# Fitting a nanobody to the helices of Pcc1

How can a binder cover a greasy helical surface while accommodating the charges around it? That is the problem posed by this site on transcription factor Pcc1 from Methanotrichaceae, where alanine, leucine and methionine lie alongside glutamate, arginine and lysine.

Target sequence: MRGSAEIAFEVEDPEAVAAALAPEAEDQIQRSHVRIEAVEGAVLLKVESEDLVSLRAALNTWIRLVDIAIKMVKV

Starting nanobody (VHH): EVQLVESGGGLVQTGDSLRLSCAASGSTFSRYLVAWFRQAPGKQRELVARVVGDVDIKYADFAKVRFTISRDTAKQTVYLQMSSLRPEDTAVYYCAVFGRFGLYWGQGTQVTVSS

Predicted starting complex, target first:
């Protein structure tokens, strides 16, 4: 059963946050499709997975990565 | 399984320069977010500098003039050039790399600056 999620993170510098995350999105080793998109005022995390277990795993991983990227960019 | 090895630390005099290196080993190395941190005795670890991509660099206030972060993507190595060193720069310096499992940390290299 397929699943998807989209989460918006309101940030001051979306382009820098997206740039920090881009290489990790390219090196995915999970059974999920992850996209990072910078929009005005926010970064969007978009995840599509073939099952709910993979979706949960991807969300857990990527929410943590986004949080770290936001903190590192603010320096 | 990324392993980071810092080198280049040592004992130097006030006013000296040092170049720290951080070499990555293992199967994966993020090329887009790399940072240097330092930790003085009894203090919390603090950011020194970080780079996102090739050009988005930020420094802590104490480092803006005297320190330069750079990277050599071909060698998977990150550098911190430190000049005009002061006793307050004495600390263990750590490199960190952002990867798919969060931040990866090196073991640290000691920098000691004497009067």

All structures and binding effects here are computed, not measured, and may be mistaken. Numbering is sequential along each chain, not by an antibody scheme. Residues belong to the binder unless marked as the target's, and CDR1 to CDR3 are its binding loops. Each trial edits the current lead, and its edits carry forward only if the variant scores above it.

## Trial 1

Problem: The starting design has no reliable placement on the target. What follows from asparagine in place of Asp56 in CDR2 and tryptophan in place of Arg100 in CDR3?

Solution: The predicted effect is positive, and both edits carry forward. Asn56 grazes target Asp13 and Ala16. Trp100 rests against target Glu24, Thr61, Trp62 and Leu65, and its backbone hydrogen-bonds to target Glu24 and Arg64. Either edit could account for the gain.

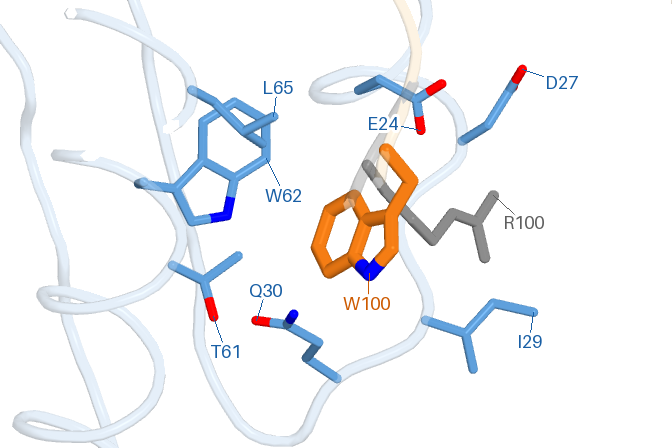
Tryptophan (orange) in place of Arg100 (gray), with target residues including Glu24, Trp62 and Leu65 in blue. Dashes in these pictures mark polar contacts in a single prediction; a bond that most other predictions lack is treated as absent in the text.

## Trial 2

Problem: Arg31 in CDR1 lies against target Pro23 and forms a salt bridge with target Glu26. How does isoleucine in place of Arg31 fare?

Solution: It scores far below the current lead, with no dependable pose. Losing the charge pair is a likely cause.

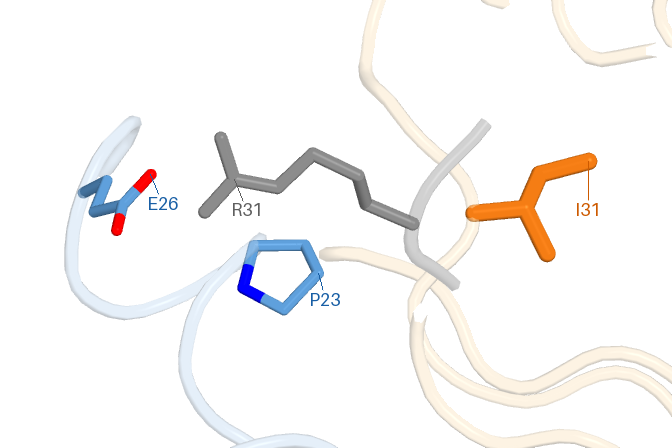
Isoleucine in place of Arg31, overlaid on the earlier pose beside target Pro23 and Glu26.

## Trial 3

Problem: Arg50 in CDR2 hydrogen-bonds to the backbone of target Val73, while Phe98 in CDR3 covers target Ala20, Leu21, Leu65, Ile68 and Ala69. What about tyrosine in place of Arg50 with methionine in place of Phe98?

Solution: The pair is predicted to weaken binding greatly. No clear placement emerges, and the two effects cannot be separated here.

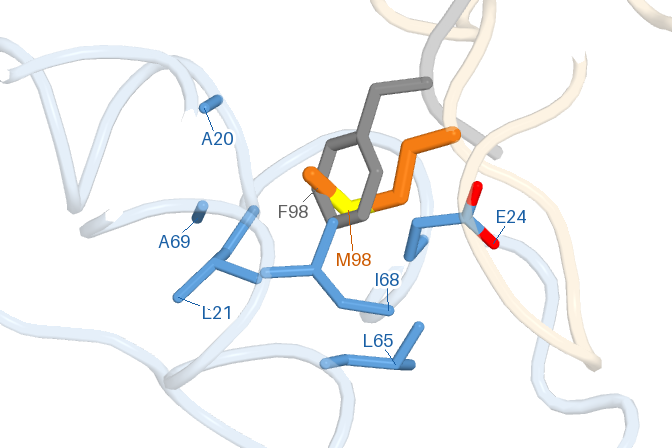
Methionine in place of Phe98, with target Leu21, Leu65 and Ile68.

## Trial 4

Problem: Arg31 meets target Pro23 and Glu26, and Trp100 meets the patch around target Trp62. What if isoleucine in place of Arg31 accompanies arginine in place of Trp100?

Solution: Together they are expected to hurt. Ile31 makes no lasting contact, while Arg100 touches target Glu24 and forms a salt bridge with target Asp27. That bridge may explain why the drop is smaller than with Ile31 alone.

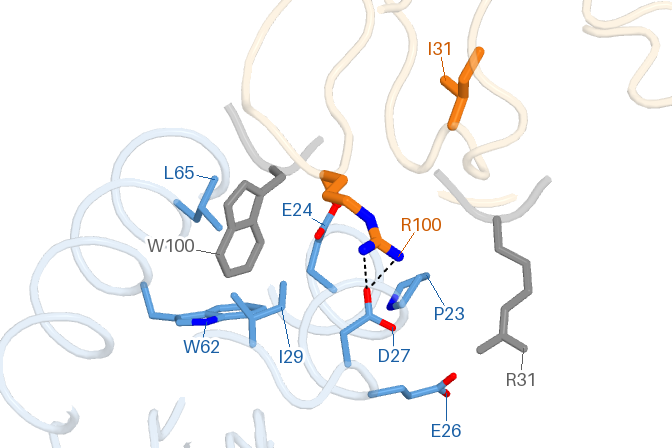
Arginine in place of Trp100 and isoleucine in place of Arg31, with target Glu24, Glu26 and Asp27.

## Trial 5

Problem: Arg50 donates a hydrogen bond to the backbone of target Val73. What does methionine in place of Arg50 do?

Solution: The predicted effect is negative, and the pose becomes uncertain. Methionine is long and flexible but cannot donate that bond, which probably matters.

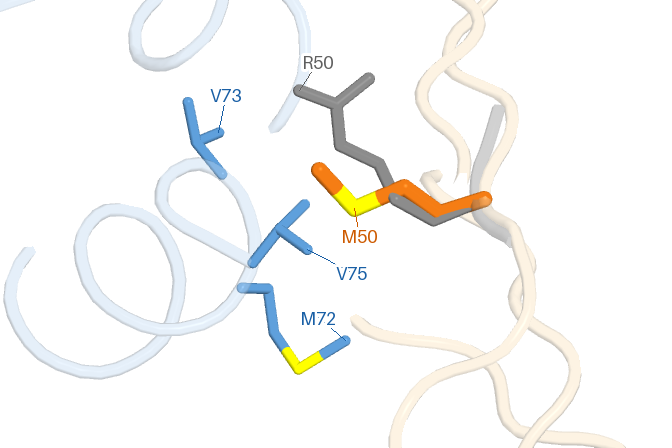
Methionine in place of Arg50, overlaid on the earlier pose beside target Met72, Val73 and Val75.

## Trial 6

Problem: Leu103 in CDR3 leans on target Met72. How does threonine in place of Leu103 compare?

Solution: It is expected to hurt badly, leaving no convincing pose. Shorter and more polar, threonine probably covers the greasy methionine poorly.

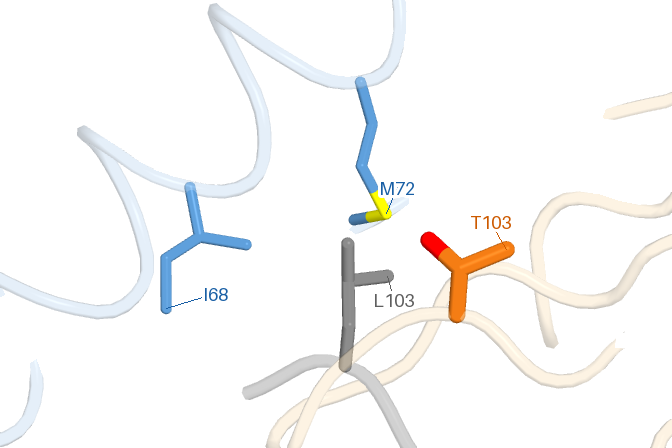
Threonine in place of Leu103, with target Ile68 and Met72.

## Trial 7

Problem: Leu33 in CDR1 touches target Ala20 and Met72. What comes of valine in place of Leu33?

Solution: The variant scores far below the current lead and cannot be placed reliably. Valine is also hydrophobic, so its shorter reach or different branching is the likely trouble.

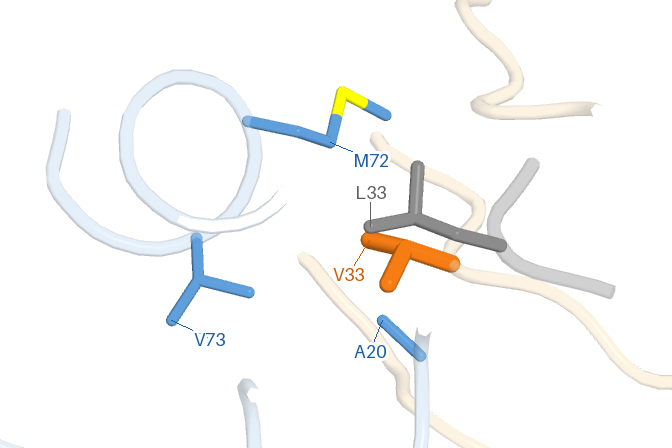
Valine in place of Leu33, with target Ala20, Met72 and Val73.

## Trial 8

Problem: Leu33 spans target Ala20 and Met72, and Gly99 in CDR3 brushes target Glu24 and Leu65. What happens with arginine in place of Leu33 and leucine in place of Gly99?

Solution: The predicted effect is strongly negative, with no settled pose. A buried charge at 33, crowding at 99, or both could be responsible.

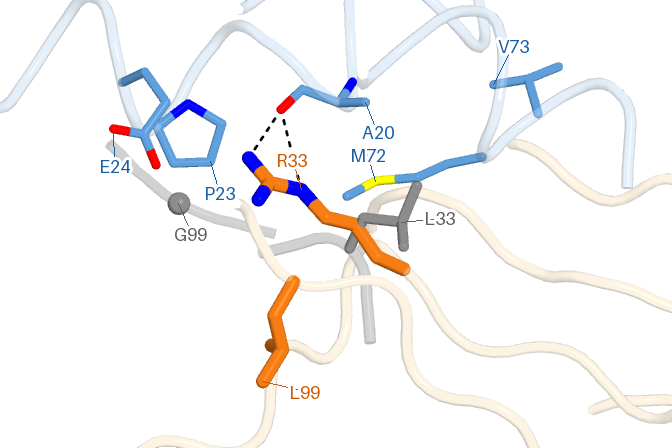
Arginine in place of Leu33 and leucine in place of Gly99, with target Ala20, Glu24 and Met72.

## Trial 9

Problem: Tyr32 in CDR1 sits against target Pro23 and Glu24, hydrogen-bonding to the latter. How does histidine in place of Tyr32 fare?

Solution: It is predicted to strengthen binding and joins the current lead. His32 touches only target Pro23. Arg50 gains a hydrogen bond to the backbone of target Met72, while Trp100 loses its backbone bond to target Glu24. The smaller polar ring may let the loops settle differently.

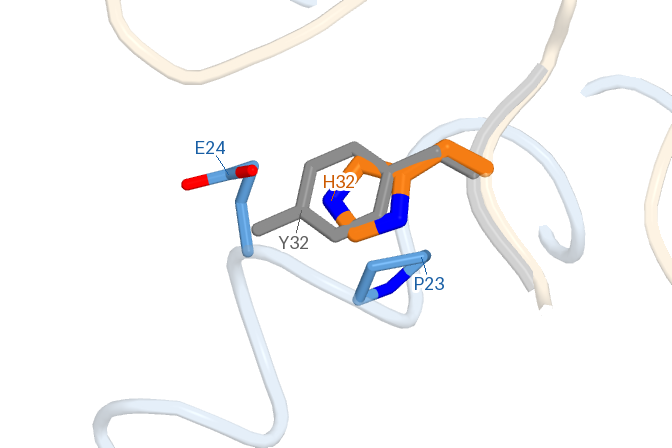
Histidine in place of Tyr32, with target Pro23 and Glu24.

## Trial 10

Problem: Trp100 covers target Glu24, Thr61, Trp62 and Leu65, its backbone bonding to target Arg64. What does arginine in place of Trp100 do alone?

Solution: It scores about level, so tryptophan stays. Arg100 forms a salt bridge and a backbone hydrogen bond with target Glu24, and the backbone of Phe101 takes over the bond to target Arg64. Polar contacts apparently offset the lost packing, a caution against crediting tryptophan alone for trial 1.

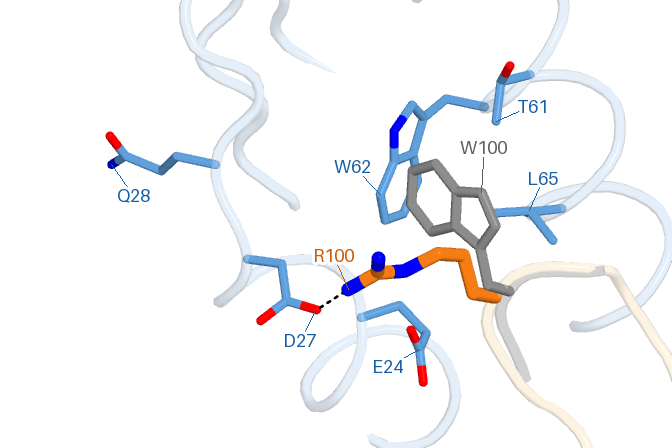
Arginine in place of Trp100, with target Glu24, Asp27 and Trp62.

## Trial 11

Problem: Phe98 lies across target Ala20, Leu21, Leu65, Ile68 and Ala69. What about leucine in place of Phe98?

Solution: The predicted effect is neutral. Leu98 keeps target Ile68 and Ala69, Leu103 also reaches that isoleucine, and the Phe101 backbone bonds to target Arg64. These neighbors may compensate for the smaller side chain.

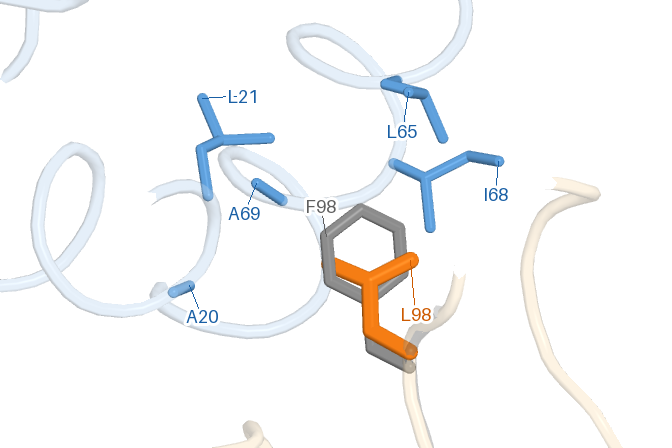
Leucine in place of Phe98, with target Leu65, Ile68 and Ala69.

## Trial 12

Problem: Tyr59 in CDR2 only skims target Val75. What follows from aspartate in place of Tyr59?

Solution: This edit is expected to hurt. Asp59 still skims target Val75, but Lys58 no longer rests against it. The new negative charge may draw that lysine away.

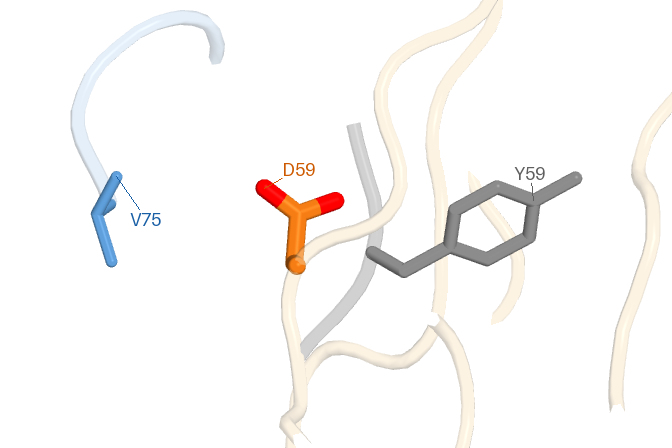
Aspartate in place of Tyr59, with target Val75.

## Trial 13

Problem: His32 touches target Pro23, and Val52 in CDR2 covers target Ala19 and Ala20. How do leucine in place of His32 and methionine in place of Val52 fare?

Solution: They score far below the current lead, without a trustworthy pose. Lost polarity at 32 or added length at 52 could be the cause.

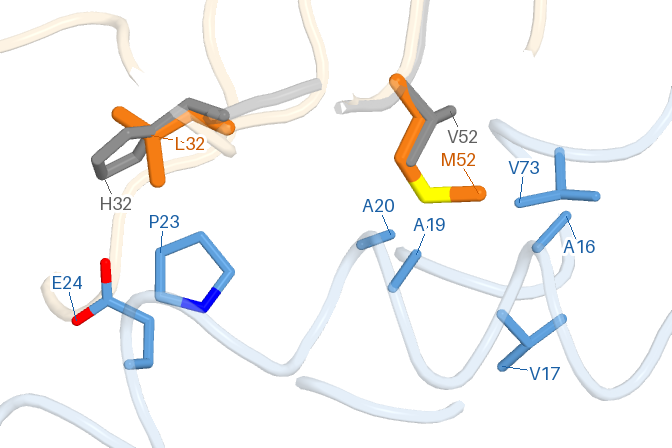
Methionine in place of Val52 and leucine in place of His32, overlaid on the earlier pose beside target Ala19, Ala20 and Pro23.

## Trial 14

Problem: Arg50 now hydrogen-bonds to the backbone of target Met72 and Val73 and leans on the latter. What does phenylalanine in place of Arg50 do?

Solution: It is predicted to weaken binding. Phe50 meets target Val73 and Val75, and Phe98 gains target Met72, but framework Phe37 loses that methionine and Val52 loses target Ala20. Nonpolar contact seems a poor substitute for arginine's hydrogen bonds.

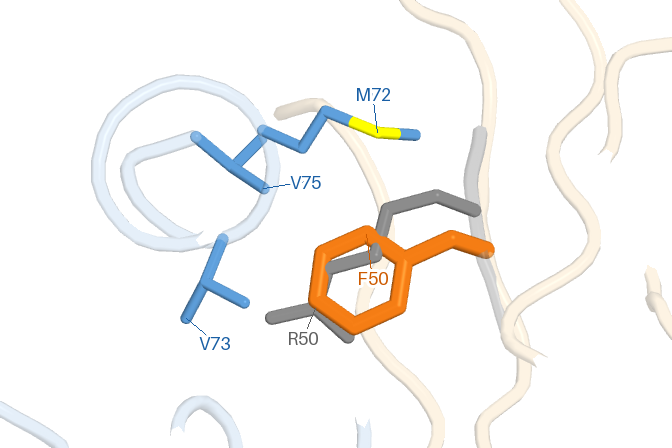
Phenylalanine in place of Arg50, with target Met72, Val73 and Val75.

## Trial 15

Problem: Tyr59 makes glancing contact with target Val75. How does leucine in place of Tyr59 compare?

Solution: It is expected to help and carries forward. Leu59 is just as loosely engaged with target Val75, and Arg50 loses its bond to target Met72. The contacts do not explain the gain.

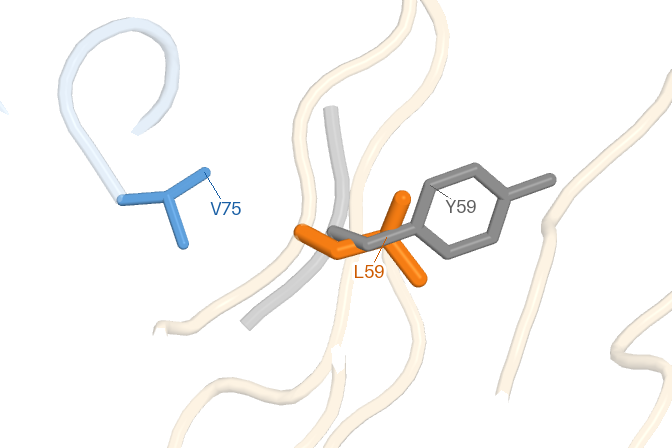
Leucine in place of Tyr59, with target Val75.

## Trial 16

Problem: Val52 rests on target Ala19 and Ala20. What comes of tyrosine in place of Val52?

Solution: The predicted effect is negative. Tyr52 lies over target Ala16 and Ala19. Arg50 and Lys58 each trade an earlier contact for a hydrogen bond to the backbone of target Val75, and target Glu24 loses Trp100 but bonds to the Phe101 backbone. Such scattered changes suggest that the large ring shifts the binder.

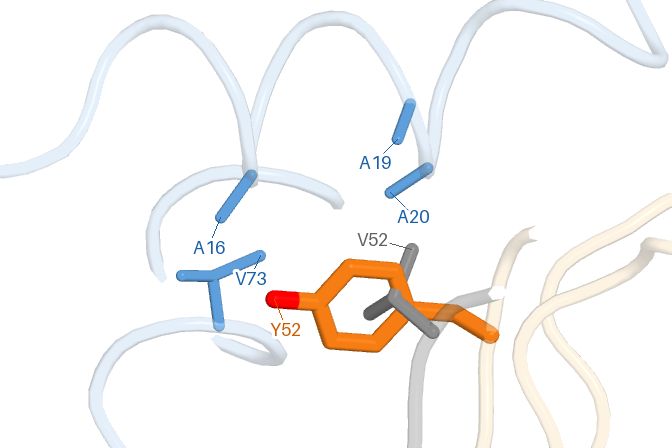
Tyrosine in place of Val52, with target Ala16, Ala19 and Ala20.

## Trial 17

Problem: Phe98 bridges target Ala20 and Leu21 and the helix bearing target Leu65. What does methionine in place of Phe98 do alone?

Solution: The prediction is essentially unchanged, so phenylalanine stays. Met98 retains target Leu65, Ile68 and Ala69, which apparently suffices. This casts suspicion on Tyr50 in trial 3, though the surrounding sequence has since changed.

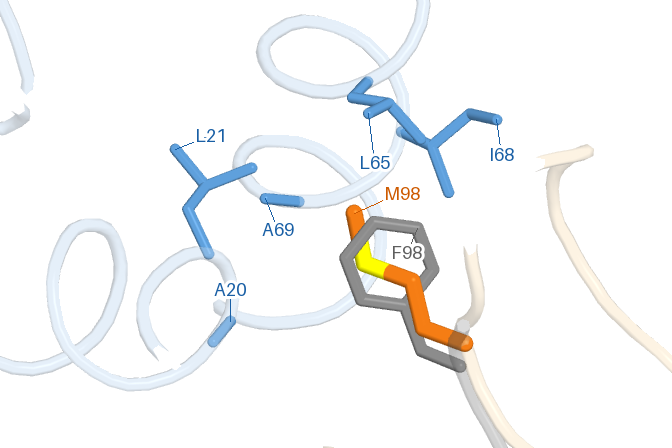
Methionine in place of Phe98, with target Leu65, Ile68 and Ala69.

## Trial 18

Problem: Asp54 in CDR2 has no persistent target contact, while Trp100 covers the patch around target Trp62. What about glycine in place of Asp54 with arginine in place of Trp100?

Solution: The pair roughly ties with the current lead and is not kept. Gly54 stays unengaged, Arg100 touches target Glu24, and the Phe101 backbone bonds to target Arg64. Given trial 10, the side chain at 54 probably matters little.

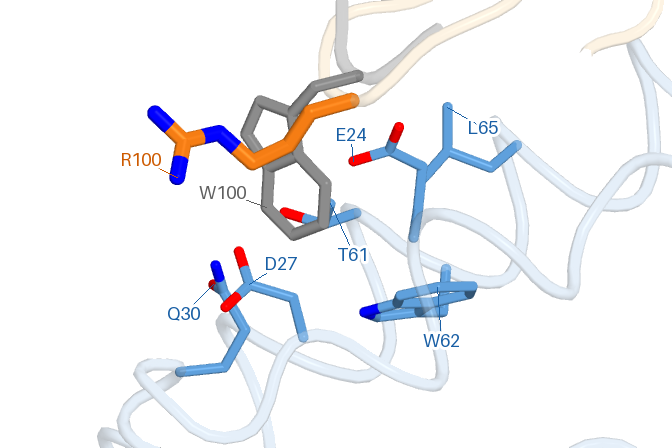
Arginine in place of Trp100, with target Glu24, Trp62 and Leu65.

## Trial 19

Problem: His32 lies against target Pro23. How does phenylalanine in place of His32 fare?

Solution: It is predicted to weaken binding sharply, and no reliable pose remains. Since tyrosine and histidine both support a pose, a polar group on the ring seems important near target Glu24.

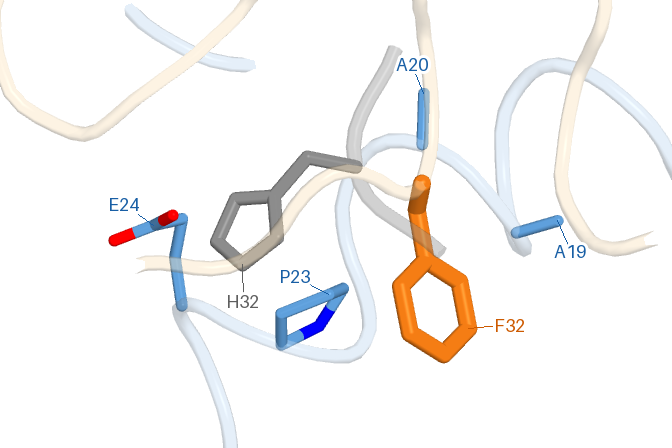
Phenylalanine in place of His32, with target Pro23 and Glu24.

## The resulting design

The best design, from trial 15, carries Asn56, Trp100, His32 and Leu59. It scores far above the start, and its interface is predicted with moderate confidence.

Final sequence: EVQLVESGGGLVQTGDSLRLSCAASGSTFSRHLVAWFRQAPGKQRELVARVVGDVNIKLADFAKVRFTISRDTAKQTVYLQMSSLRPEDTAVYYCAVFGWFGLYWGQGTQVTVSS

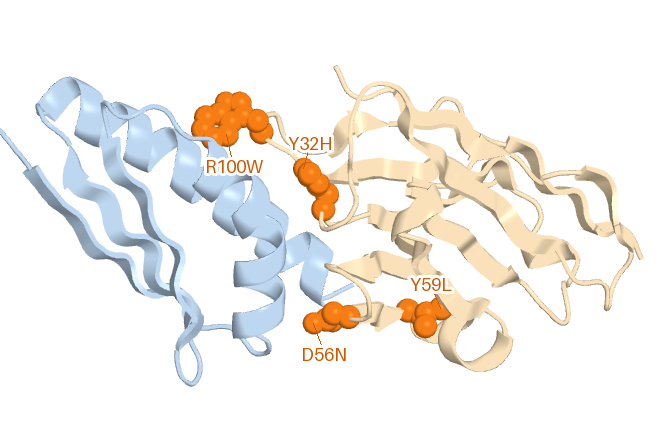
The final complex, with the target pale blue, the binder pale orange and side chains that differ from the start as orange spheres.

## What this target wants

The predictions favor a closely fitted hydrophobic center. Leu33 and Leu103 gather around target Met72, alongside the untested framework residues Phe37 and Leu47, while compact Val52 covers target Ala19 and Ala20. Position 98 accepts phenylalanine, leucine or methionine against target Ile68 and Ala69.

Around that center, they favor Arg31 paired with target Glu26, a small polar ring at 32, and Arg50 bonded to the backbone of target Val73, with Lys58 holding that of target Lys74. Position 100 takes tryptophan or arginine, and leucine is preferred at 59 for unclear reasons.

They argue against shortening Leu33 or Leu103, making positions 31, 32 or 50 nonpolar, placing a bulky ring at 52, or putting aspartate at 59.